# Side-chain changes in an antibody Fv against a Lentisphaerota helix-turn-helix protein

Target, a helix-turn-helix protein from Lentisphaerota, possibly one domain of it: MPHPIRHQTVVLIGKLLHPLTESNLIPFPEYREIIAQLKHLAAQGTPVPNVVPKLVDMNEAAQMLGVSLANFKKLEPQLPFKRKMVGHAVRFRNTDIIHYILASDESSQTE

Starting antibody Fv: VH: DVQLQESGPSLVKPSQTLSLTCSVTGDSNTDSLISWIRKFPGNRLEYMGYVWPLDLTFYNPSLKSRISITRDTSKNQYYLDLNSVTTEDTATYYCANSDTGYWGQGTLVTVSA VL: DIVLTQSPATLSVTPGNSVSLSCRASQSVSKYLHWYQQKSHESPRLLIKYADILDSGIPSRFRGRGRGTRFRLSINSVETEDFGMYFCQQTYSPTYTFGGGTKLEIK

The predicted pose of the binder on its target:
């Protein structure tokens, strides 16, 4: 996983980039968005991919993890995210699966 | 929802410092850009400056040697100091959340001998 | 500084008629142009953000358009509560600026 972005580094970047907004080299709204994203990364530690949230079935969830359906069923109690029921159908948020894929192996604890 | 309210003196003598407080209620978000704006007689609006998270401040160049904007996030209060005022600083002073477009009610400050 | 020029300075209208207000920027502000209304003895109220997006709770008779240097605020079928001052504001530069305002008054 990438080295954590410190809050102090975001502050330094903000101060260094601000003069570029005064000369219109960077539009001020873009500067504000850059700083907001950097603050988010410093708080979260890991970027989240830009994906459309949707609910996937158990087969697709297994495919996203690169395991068989049978292995997914064995792994599910150990995964850090929960199933979602839509009527009788078992579903999973694709973004939960992506967060799990992106997490470092040492942050994944079995319970 | 979010409310902003300006407070401070309504009359200040020339050469003194004008000091105003903006109290923000109904929102504890400290990431907002809080600004000071003034409206002169004749309806001209002037953006004075802001304080933004990371202690980034900006002051309108026309005021740069006389203005200070600070904050106390524990009290959710924002402060304006304008030094060496003249009668040309007579105006209605507003604080505003420039991200939401909410303004306080404004306070009229008259600079007069 | 980015100068915003509003015209006309005063616009007289009979309620029920439609009007259009102009704001011109001295350089491009892309879509970062906003419209405020200020009635007598009230604080400014945000009407339109980012050139053409109505703020929450603003009646649909208000409409913004434009990009770059030329912007307009339209009011379809003016109501008596619409009379007052209208200001444009840009947030493209860190020195936010306002136009000089257009006074909308009863004819």
């Amino acid at each position: 996983m990438p080295h954590p972005i410190r809050h102090q580094t975001v502050v330094l970047i903000g101060k260094l980039l601000h003069p570029l907004t005064e000369s219109n080299l960077i539009p001020f709204p873009e500067y504000r968005e850059i700083i907001a994203q950097l603050k988010h990364l410093a708080a979260q530690g890991t970027p989240v991919p830009n994906v459309v949230p949707k609910l996937v079935d158990m087969n697709e969830a297994a495919q996203m993890l690169g395991v068989s359906l049978a292995n997914f069923k064995k792994l599910e109690p150990q995964l850090p995210f929960k199933r979602k029921m839509v009527g009788h159908a078992v579903r999973f948020r694709n973004t939960d699966i992506i967060h799990y894929i992106l997490a470092s192996d040492e942050s994944s604890q079995t319970e | 929802d979010v409310q902003l309210q300006e407070s401070g003196p309504s009359l200040v003598k020339p050469s003194q410092t004008l000091s105003l407080t903006c109290s923000v209620t109904g929102d504890s978000n400290t990431d907002s850009l809080i600004s000071w704006i003034r409206k002169f007689p004749g309806n001209r609006l002037e953006y004075m400056g802001y304080v933004w998270p990371l202690d980034l401040t900006f002051y309108n160049p026309s005021l740069k040697s006389r203005i200070s904007i600070t904050r106390d996030t524990s009290k959710n209060q924002y402060y304006l100091d304008l030094n060496s005022v003249t009668t040309e600083d007579t105006a209605t002073y507003y604080c505003a959340n420039s991200d939401t477009g909410y303004w306080g009610q404004g306070t009229l400050v008259t600079v007069s001998a | 500084d980015i100068v915003l020029t509003q015209s006309p300075a005063t616009l007289s209208v009979t309620p029920g008629n439609s009007v259009s207000l102009s704001c011109r920027a001295s350089q491009s502000v892309s879509k970062y142009l906003h419209w405020y209304q200020q009635k007598s003895h009230e604080s400014p109220r945000l009407l339109i953000k980012y050139a053409d997006i109505l703020d929450s709770g603003i009646p649909s008779r208000f409409r913004g358009r434009g990009r770059g240097t030329r912007f307009r605020l339209s009011i379809n079928s003016v109501e008596t509560e619409d009379f007052g001052m209208y200001f444009c504001q840009q947030t493209y530069s860190p020195t936010y600026t306002f136009g000089g305002g257009t006074k909308l008054e009863i004819k």

The target's site combines helical residues between His7 and Lys39 with loop residues Asn24 and Pro27. Initially, heavy CDR-H2 lies against the helices, heavy Asp31 and Asp99 pair with target Lys39 and Arg32, and the light chain meets the stretch from Thr21 to Pro29.

Numbering is sequential along each chain. Binder residues are marked heavy or light; unmarked residues are the target's. Every structure and outcome here is a computational prediction, with no assay behind it. Each round modifies the incumbent, the best design so far.

## Round 1: heavy Tyr50 to Asn, heavy Trp52 to Tyr

These CDR-H2 changes are a predicted improvement on the starting design. Heavy Asn50 gives up the tyrosine's contact with Phe28. Heavy Tyr52 keeps Arg32 and Ile35, leaves Tyr31 and hydrogen-bonds to the Arg32 backbone. Nearby, the heavy Thr57 backbone bonds to His18, and heavy Phe58 gains Thr21 and Tyr31, perhaps because the loop has room to settle. Both changes carry forward.

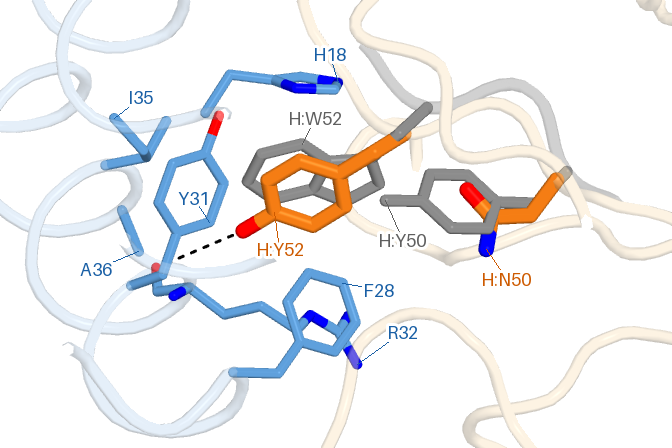
Heavy Tyr50 to Asn and Trp52 to Tyr near target His18, Phe28 and Arg32, with old side chains gray, new ones orange and target residues blue. Only one of the repeated predictions is pictured each time, with dashes for its possible hydrogen bonds; a bond that most other predictions lack is treated as absent in the text.

## Round 2: heavy Tyr52 to Trp

The predicted binding outcome, compared with the incumbent, is a wash. Tryptophan loses the hydrogen bond but still covers Arg32 and Ile35. Either ring seems to serve, which points to heavy Asn50 as the source of the earlier gain. Tyrosine stays.

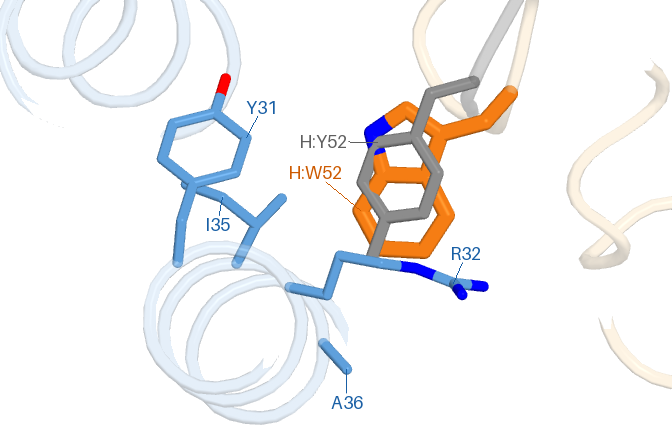
Heavy Tyr52 to Trp beside target Arg32 and Ile35.

## Round 3: heavy Pro53 to Val

The model says this CDR-H2 change strengthens the interface. Proline only grazes Lys39, whereas valine rests against it, plausibly along the lysine's nonpolar stem. Heavy Leu56 also reaches Ile35. Valine joins the incumbent.

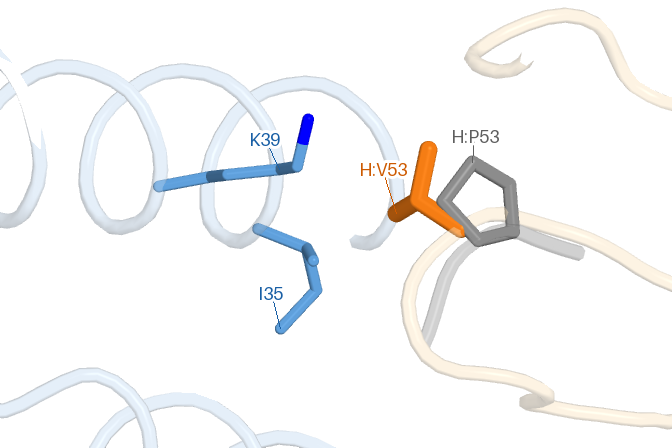
Heavy Pro53 to Val near target Ile35 and Lys39.

## Round 4: heavy Leu56 to Ile, light Pro94 to Leu

This pair is a large predicted regression. Heavy Ile56 trades firm contact with Gly14 and Ile35 for glancing ones. In CDR-L3, light Leu94 keeps Glu22 and Phe28 but loses Thr21. Heavy Phe58 also leaves Glu22, and light Tyr92 leaves Asn24. Both chains loosen, so neither change can be blamed alone, and neither is kept.

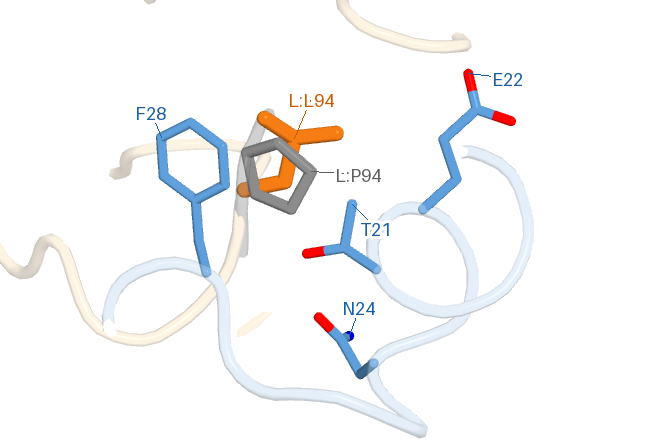
Light Pro94 to Leu beside target Thr21, Glu22 and Phe28.

## Round 5: heavy Leu54 to Pro, light Ser93 to Arg

Against the incumbent, the computed outcome is a loss. Heavy Leu54 in CDR-H2 spans His7, Val10, Val11 and Lys39, while proline merely brushes Val11. In CDR-L3, light Arg93 exchanges serine's hydrogen bond to Asn24 for one to the Glu22 backbone. Uncovering the hydrophobic patch is the likelier cost. Both are dropped.

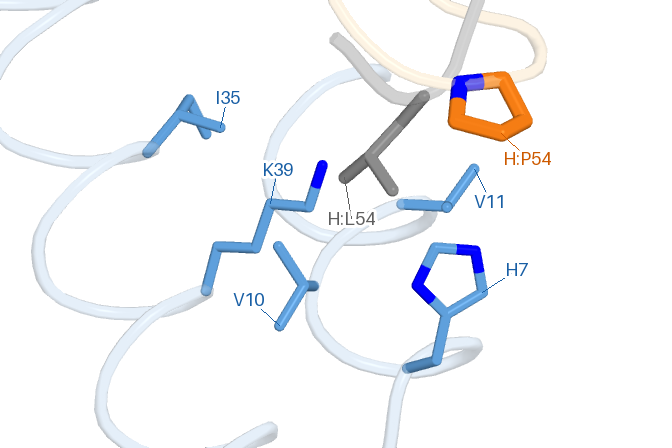
Heavy Leu54 to Pro facing target His7, Val10, Val11 and Lys39.

## Round 6: light Tyr92 to Leu

The model says this CDR-L3 change leaves the interface about as strong. Leucine loses Asn24 but retains Pro27 and the backbone-to-backbone hydrogen bond with Phe28, which needs no aromatic ring. The incumbent stands.

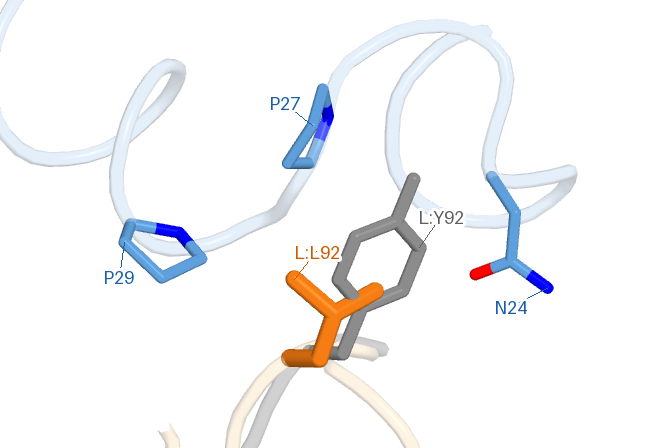
Light Tyr92 to Leu near target Asn24, Pro27 and Pro29.

## Round 7: heavy Leu33 to Ala, light Ser93 to Val

The prediction is a steep regression from the incumbent. In CDR-H1, heavy Leu33 lies against Phe28 and Arg32; alanine loses the former and scarcely reaches the latter. Light Val93 still meets Asn24 but has no hydroxyl to bond with it. Either a cavity or the missing bond could be responsible. Neither change stays.

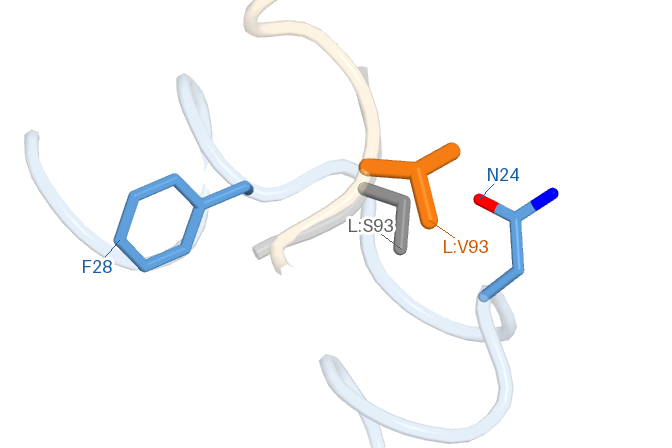
Light Ser93 to Val near target Asn24 and Phe28.

## Round 8: heavy Tyr52 to Ser, light Tyr32 to His

The predicted binding outcome is a loss. Heavy Ser52 makes no lasting contact where tyrosine covered Arg32 and Ile35. Light His32 in CDR-L1 preserves the Pro29 contact, so the missing heavy-chain ring is the stronger suspect. A new salt bridge from heavy Lys64 to Glu22 does not rescue the pair, which is discarded.

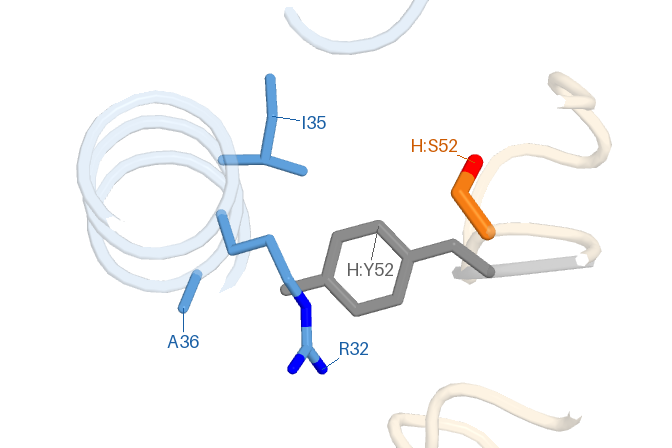
Heavy Tyr52 to Ser beside target Arg32 and Ile35.

## Round 9: heavy Phe58 to Thr, light Pro94 to His

The model says these changes weaken the interface. Heavy Phe58 touches His18, Thr21, Glu22, Phe28 and Tyr31; threonine retains only His18, adding a hydrogen bond. Light His94 keeps proline's partners, although light Tyr92 and Ser93 lose Asn24. A polar bond probably cannot replace so broad a ring contact. The incumbent remains.

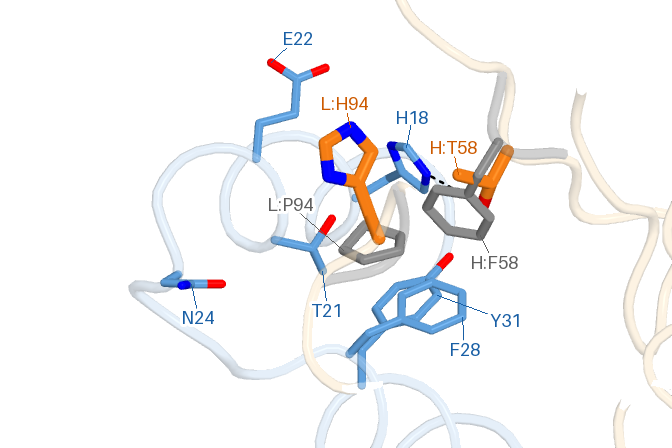
Heavy Phe58 to Thr and light Pro94 to His around target His18, Thr21, Glu22 and Phe28.

## Round 10: heavy Asp31 to Phe, heavy Tyr52 to Phe

Predicted binding is essentially level with the incumbent. Heavy Phe31 in CDR-H1 forfeits the Lys39 salt bridge and finds no stable partner. Heavy Phe52 loses its backbone bond to Arg32 but lies against Tyr31, Arg32 and Ile35. Both polar links look dispensable, unless the added ring contact offsets them. Neither change is adopted.

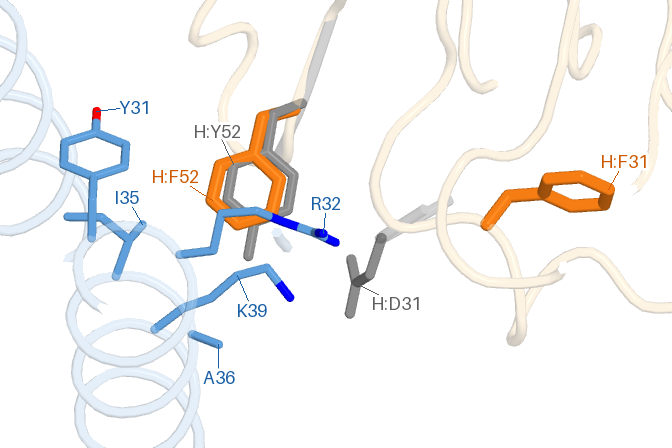
Heavy Asp31 to Phe and Tyr52 to Phe near target Tyr31, Arg32, Ile35 and Lys39.

## Round 11: heavy Thr30 to Pro, light Pro94 to Leu

The computed outcome for this pair is a loss. Heavy position 30 has no sustained target contact either way. Light Leu94 again loses Thr21, while heavy Thr57 loses its His18 bond and heavy Phe58 leaves Thr21 and Glu22. The recurrence suggests that the compact light-chain proline helps seat both chains, though an indirect effect of heavy Pro30 is possible. Both are set aside.

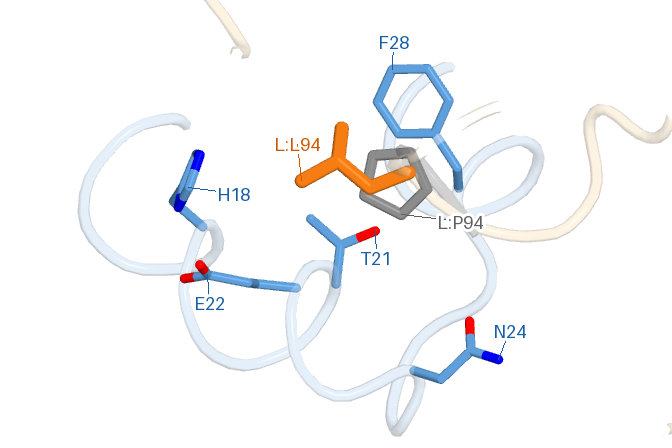
Light Pro94 to Leu near target His18, Thr21, Glu22 and Phe28.

## Round 12: heavy Phe58 to Ala, heavy Asp99 to Gly

The model says these changes weaken the interface severely. It cannot place the binder reliably, so new contacts are unknown. The pair removes both the broadly contacting ring and the CDR-H3 carboxylate that pairs with Arg32, and their costs cannot be separated. Neither is retained.

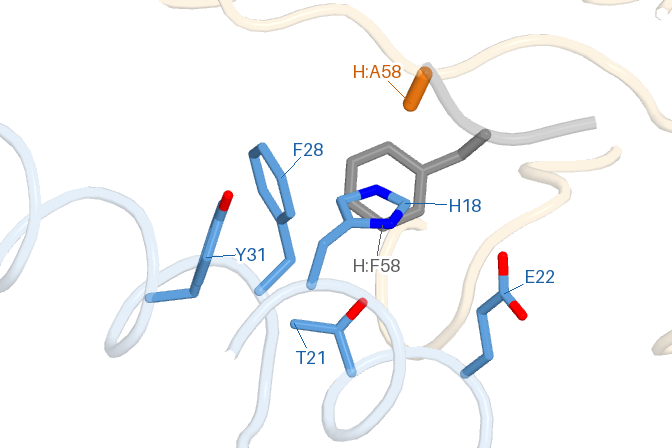
Heavy Phe58 to Ala with target His18, Thr21, Phe28 and Tyr31.

## Round 13: heavy Leu54 to Phe, heavy Leu56 to Ile

This pair is a predicted improvement on the incumbent. Heavy Phe54 keeps His7, Val10, Val11 and Lys39 and adds Ile35, while heavy Ile56 holds only Gly14. Heavy Tyr52 shifts from Ile35 to Tyr31 and loses its hydrogen bond, heavy Leu33 leaves Arg32, and framework heavy Lys64 pairs with Glu22. The larger ring may fill the hydrophobic patch better, but its contribution is not isolated. Both changes carry forward.

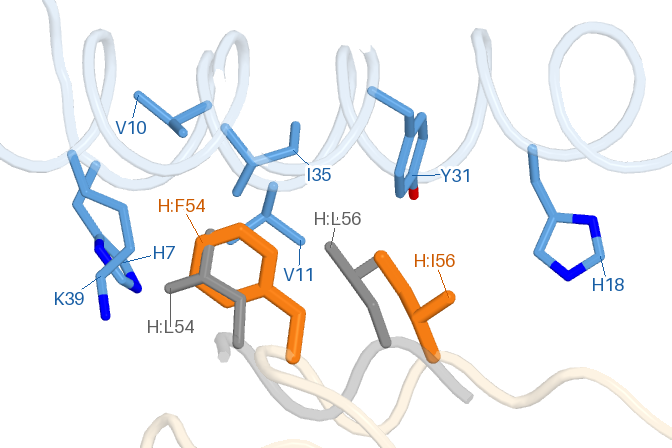
Heavy Leu54 to Phe and Leu56 to Ile near target His7, Val10, Val11 and Ile35.

## Round 14: heavy Phe58 to Leu, heavy Asp99 to Glu

The predicted binding outcome is a large loss, with no trustworthy placement of the binder. These changes preserve hydrophobicity and charge, so ring shape, carboxylate reach or both may matter. The incumbent is unchanged.

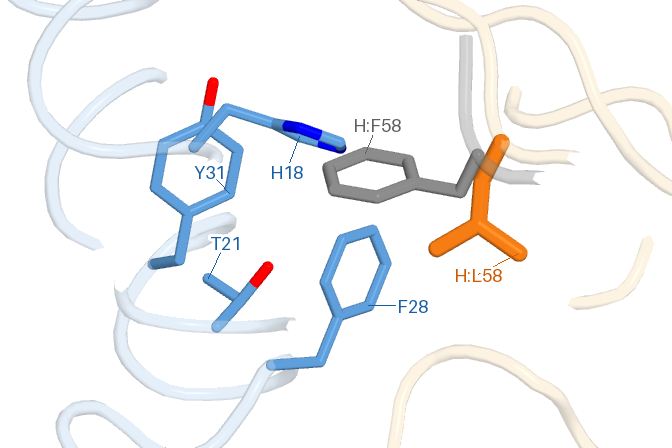
Heavy Phe58 to Leu with target His18, Thr21, Phe28 and Tyr31.

## Round 15: heavy Asp31 to Gly, light Tyr32 to Trp

The model says the interface holds at about the same strength. Heavy Gly31 loses the salt bridge and only skims Arg32 and Lys39. Light Trp32 still meets Pro29, and heavy Tyr52 regains Ile35. The Lys39 bridge again appears optional. Neither change is taken up.

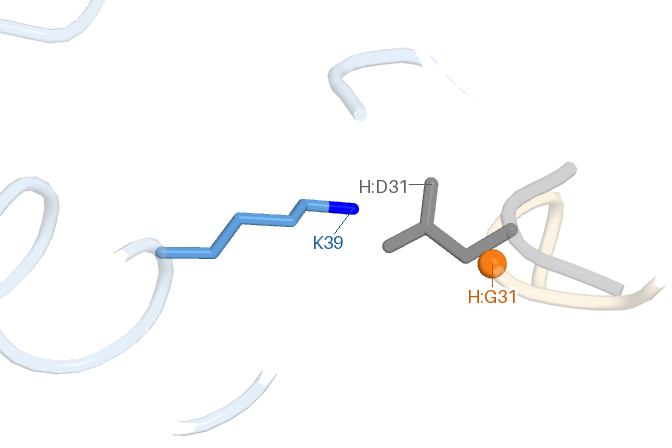
Heavy Asp31 to Gly near target Lys39, with the old binder laid onto the new pose.

## Round 16: heavy Asn50 to Tyr

This reversion is a predicted regression. Unlike asparagine, tyrosine contacts Phe28 and hydrogen-bonds to His18. However, heavy Thr57 loses its backbone bond to His18, and heavy Phe58 loses Thr21 and Phe28. Tyrosine seems to compete with better-placed neighbours, so asparagine stays.

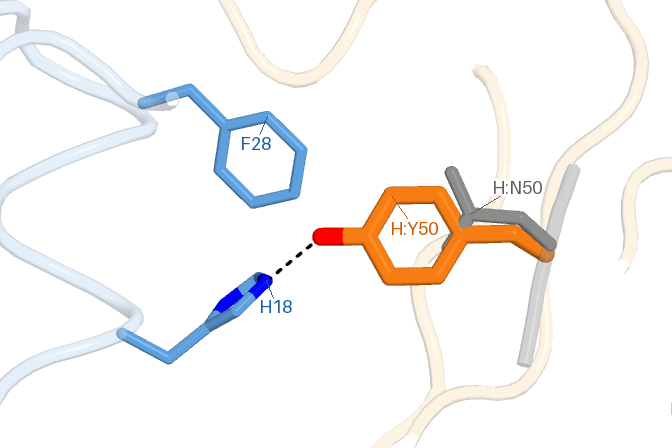
Heavy Asn50 to Tyr beside target His18 and Phe28.

## What this target wants from a binder

The best design comes from round 13 and carries heavy Asn50, Tyr52, Val53, Phe54 and Ile56, with the light chain unaltered. Its predicted binding is far better than the start's, with moderate confidence in the modelled interface.

Final Fv: VH: DVQLQESGPSLVKPSQTLSLTCSVTGDSNTDSLISWIRKFPGNRLEYMGNVYVFDITFYNPSLKSRISITRDTSKNQYYLDLNSVTTEDTATYYCANSDTGYWGQGTLVTVSA VL: DIVLTQSPATLSVTPGNSVSLSCRASQSVSKYLHWYQQKSHESPRLLIKYADILDSGIPSRFRGRGRGTRFRLSINSVETEDFGMYFCQQTYSPTYTFGGGTKLEIK

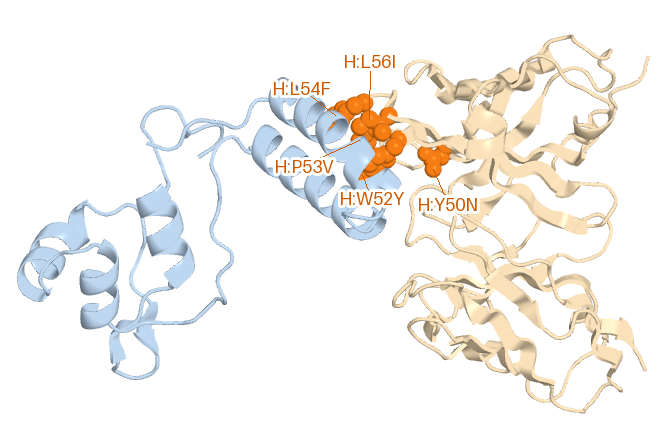
The final complex, with the target pale blue, the binder pale orange and side chains that differ from the start as orange spheres.

The predictions favor broad nonpolar coverage from CDR-H2: an aromatic at heavy 52 against Arg32, valine at heavy 53, a large hydrophobe at heavy 54 over Val10 and Val11, and phenylalanine at heavy 58 among His18, Thr21, Phe28 and Tyr31. At heavy 50 they prefer asparagine to tyrosine, apparently leaving room for heavy Thr57 and Phe58.

They also favor keeping heavy Leu33 and light Pro94 against Phe28, heavy Asp99 paired with Arg32, and light Ser93 bonded to Asn24, although these, like heavy Phe58, are only varied in pairs. Heavy 31 and light 92 look tolerant, and light 32 appears to accept tryptophan.

The predictions argue against shrinking heavy 33, 52, 54 or 58, putting leucine at light 94, or gaining a direct contact at the expense of a well-seated neighbour.